The starting design is a 69-residue helical minibinder that lays its second and third helices against prephenate dehydratase from Saccharomycetaceae. Nothing here was measured in the laboratory: both the structures and the effects on binding are computed predictions.

Target sequence: MVKVLYLGPAGTYSHQAVLQQFADEELIPTNSIPSCFKTLIEDEDIDYGVVPLENSTNGQVVFTYDLFRDFMQSEEEPKLEVVGEQYVDIAHCLIAPAPLEVDKLRKIGTIYSHPQVWGQVKDYLADLEKKYGKFTKIDCNSTSEAVTKCIQEWDSKERITLAIGSRASAKLNKGFIVDSGINDIKGNTTRFLILRRRKPNNRLVTDCLPPNTDSKKVNLVTFVTKQDDPGSLVDVLNVLKDQRLNMCSISSRPFHADSLAGRKWQYCFFIEFYHSETTDYELLMEKFDEYCAKWIHWGRFYRNPSYYQVS

Starting binder sequence: SDDDEAFEALRKALKGMGLDEAMKVIFDLLVDIMRRHDDDPEITDEEFDRQWDLALELLKEPMEKARKQ

On binder helix 2, D20 and M23 meet target Y267, F27 sits among target L233, I250, S251 and F269, and V31, M34 and D38 follow the target stretch from N246 to S249. Binder helix 3 runs along a target helix, covering P230, L233, V234 and L237 with W52, L56, L59 and M63, while binder D49 pairs with target R244. Below, three-digit residue numbers always belong to the target, and all swaps are in the binder. Each mutant is compared with the parent sequence, meaning the best design so far.

Q: What does M34->V/W52->L/M63->L do?

A: This mutant is expected to hurt binding severely. In the parent sequence, M34 rests against target L240, N246 and M247, and M63 against P230 and L233. W52 covers L237, K241 and M247 and hydrogen-bonds to N238. All three replacements stay hydrophobic but have less reach, and the binder can no longer be placed reliably. Lost coverage is a plausible cause, though no single swap can be blamed.

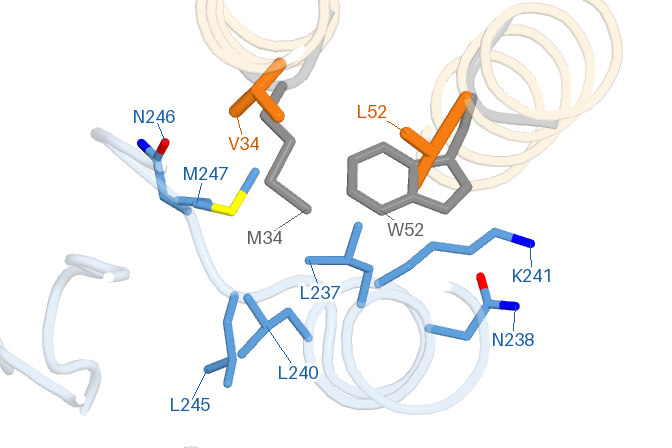
W52->L and M34->V are overlaid on the parent pose, with old side chains gray, new ones orange, and target residues, including L237, N238, K241 and M247, blue. Only one of the repeated predictions is pictured each time, with dashes for its possible hydrogen bonds; the text goes by what most predictions agree on, which may be fewer bonds.

Q: How does W52->I fare on its own?

A: It is expected to hurt a great deal, and no dependable bound arrangement emerges. Isoleucine has neither the broad ring that lies across target L237, K241 and M247 nor the ring NH that can bond to N238. Hydrophobic character alone appears insufficient here.

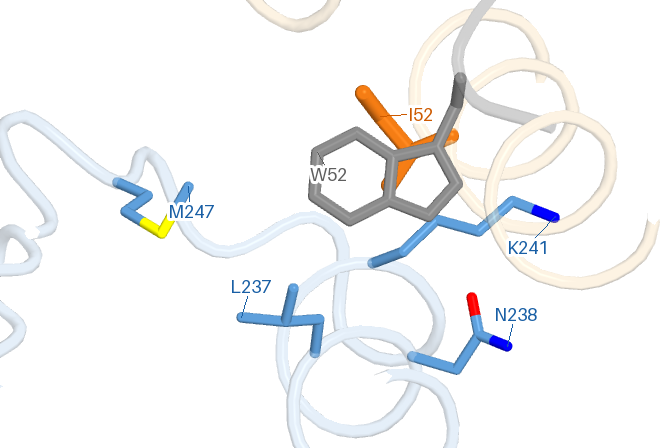
W52->I is overlaid on the parent pose beside target L237, N238, K241 and M247.

Q: What follows from L59->E/E64->D/A66->K?

A: Together these swaps are expected to hurt badly. Binder E59 still touches target L233, but puts a carboxylate against a nonpolar side chain, a likely penalty. D64 gives up a faint contact with P230, and position 66 has no lasting partner before or after. Further along the helix, M63 leaves P230, and R67 loses its packing and backbone hydrogen bond with D228.

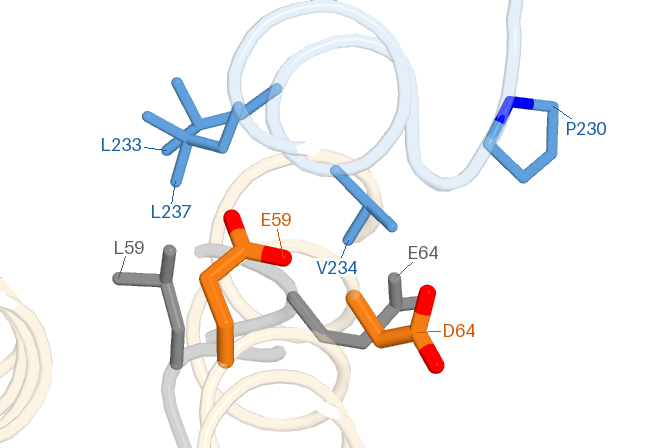
L59->E and E64->D are shown with target P230, L233, V234 and L237.

Q: What is the effect of M34->I alone?

A: The swap is expected to hurt greatly, leaving the binder's position uncertain. Methionine's flexible, unbranched chain lies along target L240, N246 and M247. Isoleucine, like the valine tried earlier, branches next to the backbone and probably cannot follow that surface.

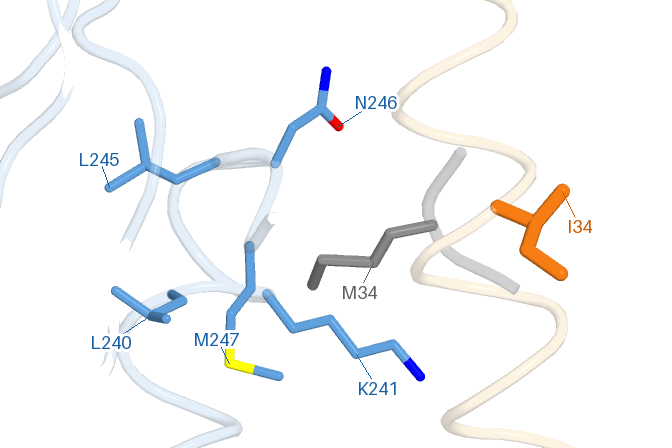
M34->I is shown near target L240, N246 and M247.

Q: How does M63->Y compare with the parent sequence?

A: Tyrosine here is expected to hurt sharply. M63 fits against target P230 and L233, whereas the mutant finds no convincing placement. A rigid ring with a polar tip may suit this nonpolar spot less well than an adaptable methionine.

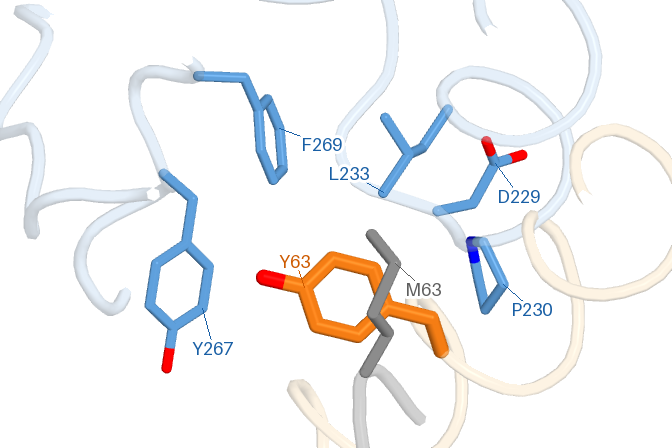
M63->Y is overlaid on the parent pose near target P230, L233, Y267 and F269.

Q: What happens with D38->E/L56->A/K68->R?

A: The combination is expected to hurt heavily, and its docking is unresolved. In the parent sequence, D38 hydrogen-bonds to target N246, L56 covers V234 and L237, and K68 has no stable target contact. Alanine at 56 could leave a hollow in the hydrophobic patch, but this mutant does not separate the three swaps.

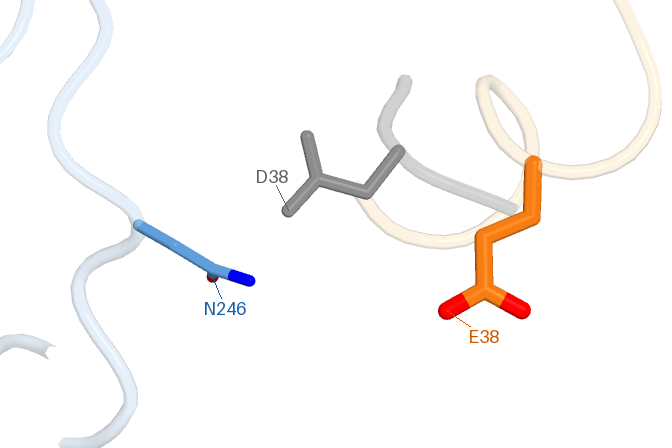
D38->E is overlaid on the parent pose next to target N246.

Q: What does L30->W change?

A: It is expected to hurt considerably. Binder L30 only grazes target L237 and M247, and tryptophan makes fuller contact with both. However, binder F27 loses L233 and S251, and W52 loses M247, although M23 gains F269. The large ring seems to win its own contacts at its neighbours' expense.

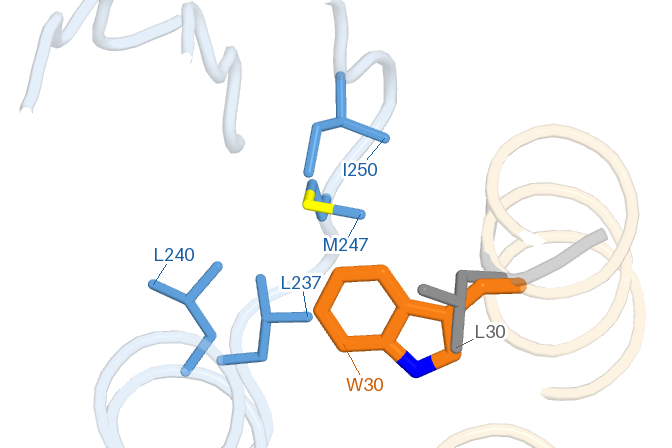
L30->W is shown with target L237, L240, M247 and I250.

Q: How does D20->E turn out?

A: It is expected to make little difference, so the parent sequence stays. Aspartate's hydrogen bond to target Y267 becomes a glancing contact with the longer glutamate, and binder W52 comes off M247. These losses do not explain why the prediction holds steady.

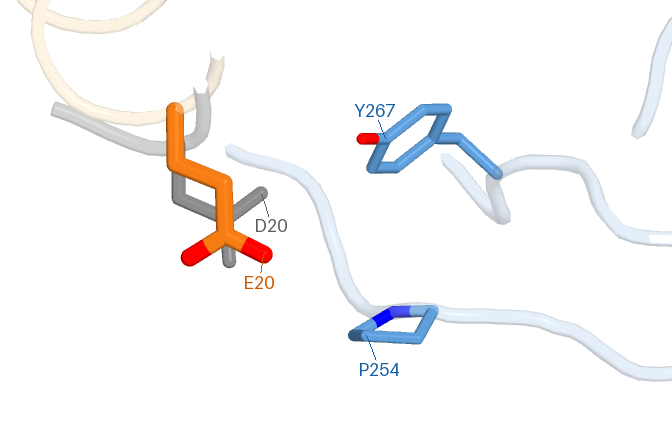
D20->E is shown beside target P254 and Y267.

Q: What about L30->Y?

A: This swap is expected to hurt severely. Where leucine brushes target L237 and M247, tyrosine leaves no trustworthy bound model. Taken with the tryptophan result, this suggests that position 30 has too little room for an aromatic ring.

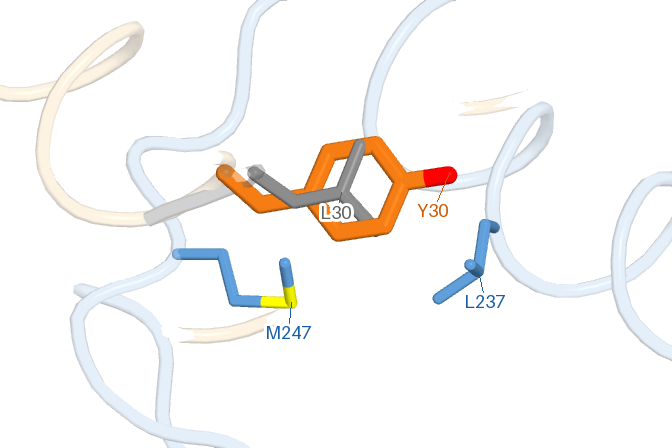
L30->Y is shown next to target L237 and M247.

Q: What comes of D20->Y/F27->V/K60->V?

A: The mutant is expected to hurt, and the binder shifts on the target. Y20 trades the hydrogen bond to Y267 for contact with target Q60. V27 keeps I250, but meets M247 and S249 in place of L233, S251 and F269, while binder V60 stays on P230. Binder M23 moves from Y267 to I250 and F269, M34 gains R244, and V31 leaves C248 and S249. Removing the F27 ring may let helix 2 slide, though the other swaps could contribute.

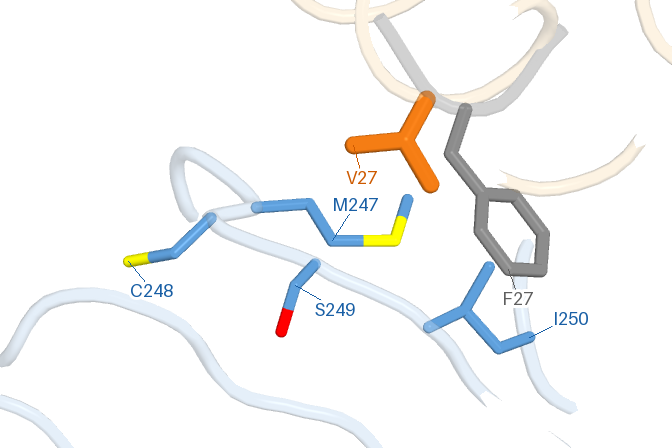
F27->V is shown with the old binder overlaid on the new pose, near target M247, C248, S249 and I250.

Q: Where does L30->F/D49->N/L59->R leave the design?

A: These swaps are expected to hurt greatly, with no settled placement for the binder. Each has a possible cost. Phenylalanine brings another ring to position 30, asparagine removes the charge that pairs with target R244, and arginine puts a charge where leucine meets L233. Their shares cannot be told apart.

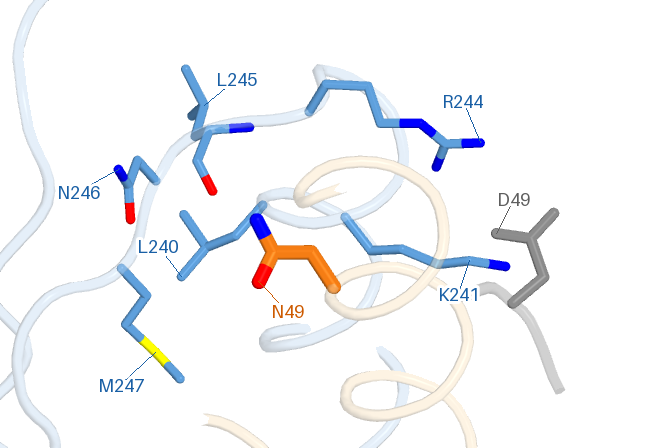
D49->N is overlaid on the parent pose near target K241, R244 and their neighbours.

Q: What does D38->E do by itself?

A: It is expected to help, and this mutant becomes the parent sequence. The hydrogen bond to target N246 gives way to a salt bridge with K216, probably because the extra methylene brings the carboxylate within reach of the lysine. The predicted gain comes even though binder D49 stops touching K241 and R67 loses its hydrogen bond to the D228 backbone. The earlier setback involving D38->E therefore more likely arose from its companions, particularly L56->A.

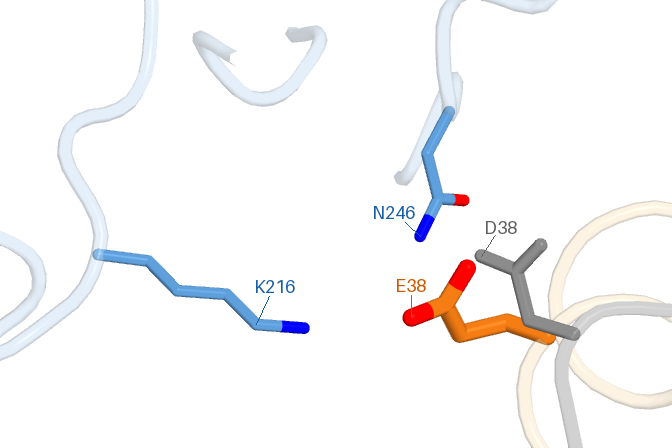
D38->E is shown with target K216 and N246.

Q: Starting from this parent sequence, what does L19->Q/E38->R/D49->N do?

A: It is expected to hurt badly, and no clear binding position remains. Glutamine makes the contact between binder L19 and target Y267 more polar. Arginine at 38 would face the like-charged K216, and neutral N49 cannot form a salt bridge with R244. Disrupted charge pairing is a reasonable explanation, but it is not isolated here.

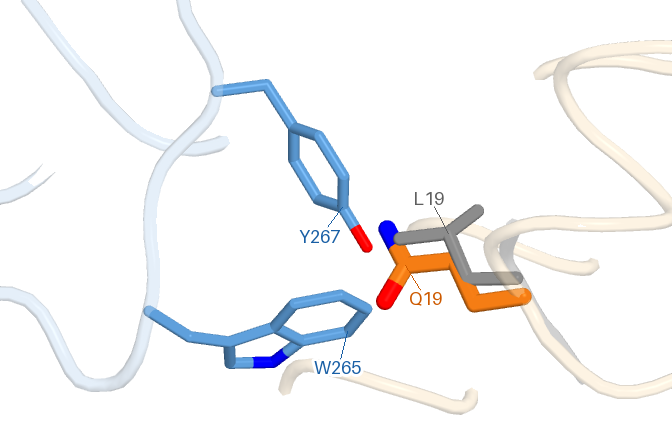
L19->Q is overlaid on the parent pose beside target W265 and Y267.

Q: How does D49->Y/D53->Y/L59->Y fare?

A: The three tyrosines are expected to hurt a great deal, and the complex cannot be modelled with confidence. In the parent sequence, D49 and D53 form salt bridges with target R244 and K241 respectively, while L59 lightly touches L233. Bulky, neutral rings probably sacrifice that attraction and may also crowd the interface.

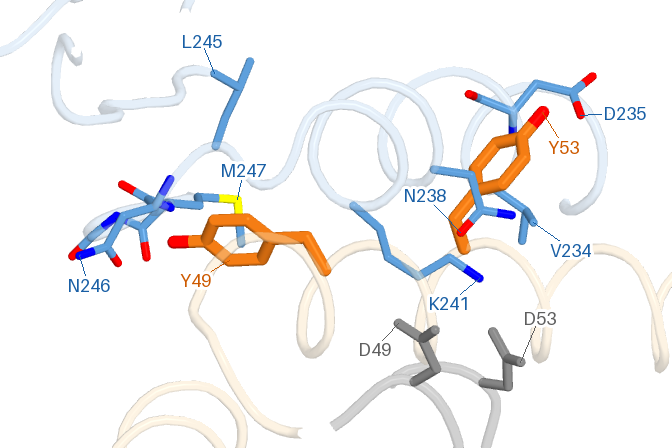
D53->Y and D49->Y are overlaid on the parent pose near target N238, K241 and M247.

Q: What is the result of A13->E/D20->E/K60->I?

A: This set is expected to help, and all three swaps are carried forward. Position 13, on binder helix 1, makes no persistent target contact in either form. E20 keeps both the hydrogen bond and the packing with Y267, and I60 stays on P230, whose nonpolar ring may suit isoleucine. Elsewhere, binder M23 gains F269, D45 forms a salt bridge with R244, and D49 returns to K241. D20->E alone made little difference in the earlier parent sequence, and no one swap can take the credit.

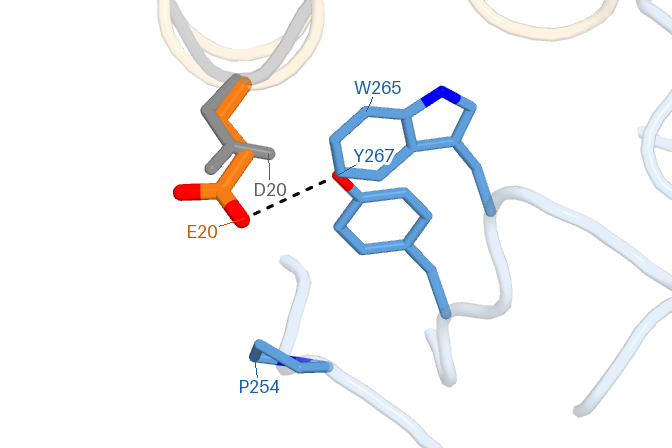
D20->E is shown with target P254, W265 and Y267.

The best design overall carries A13->E/D20->E/D38->E/K60->I. Together these swaps are expected to help greatly relative to the start, and the interface is predicted with confidence.

Final binder sequence: SDDDEAFEALRKELKGMGLEEAMKVIFDLLVDIMRRHEDDPEITDEEFDRQWDLALELLIEPMEKARKQ

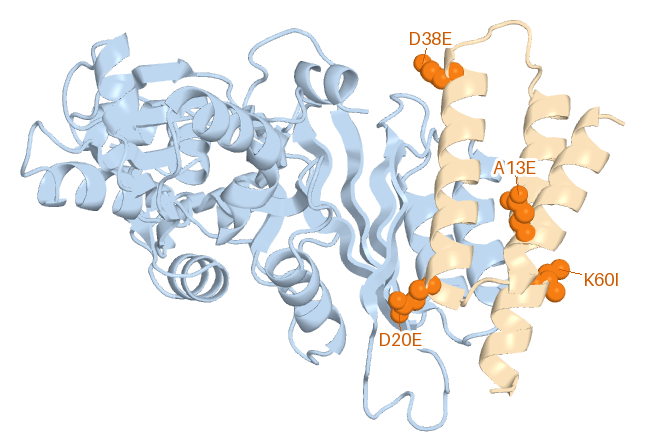
The whole final complex is shown with the target pale blue, the binder pale orange, and the side chains that differ from the start as orange spheres.

For this target, the predictions favor a closely fitted hydrophobic centre bordered by acidic side chains. In the centre, they favor binder tryptophan at 52 against target L237, N238, K241 and M247, and flexible methionines at 34, against N246 and M247, and at 63, against P230 and L233. Single swaps support each of these choices. Keeping binder F27, L56 and L59 on the nonpolar surface also looks preferable, as does L19 beside target W265 and Y267, although that evidence comes from combined swaps.

At the edges, the predictions favor glutamate at binder position 38 to reach target K216, and the best model has acids at 45, 49 and 53 facing R244 and K241. Either acid can serve at 20 beside Y267, and isoleucine is accommodated at 60 over P230. The changes to avoid are aromatic rings at 30, smaller aliphatic residues at 52, branching near the backbone at 34 and tyrosine at 63. With less certainty, the predictions also argue against shrinking 27 or 56, putting a charge at 59, or removing the acids that face the target's lysines and arginine.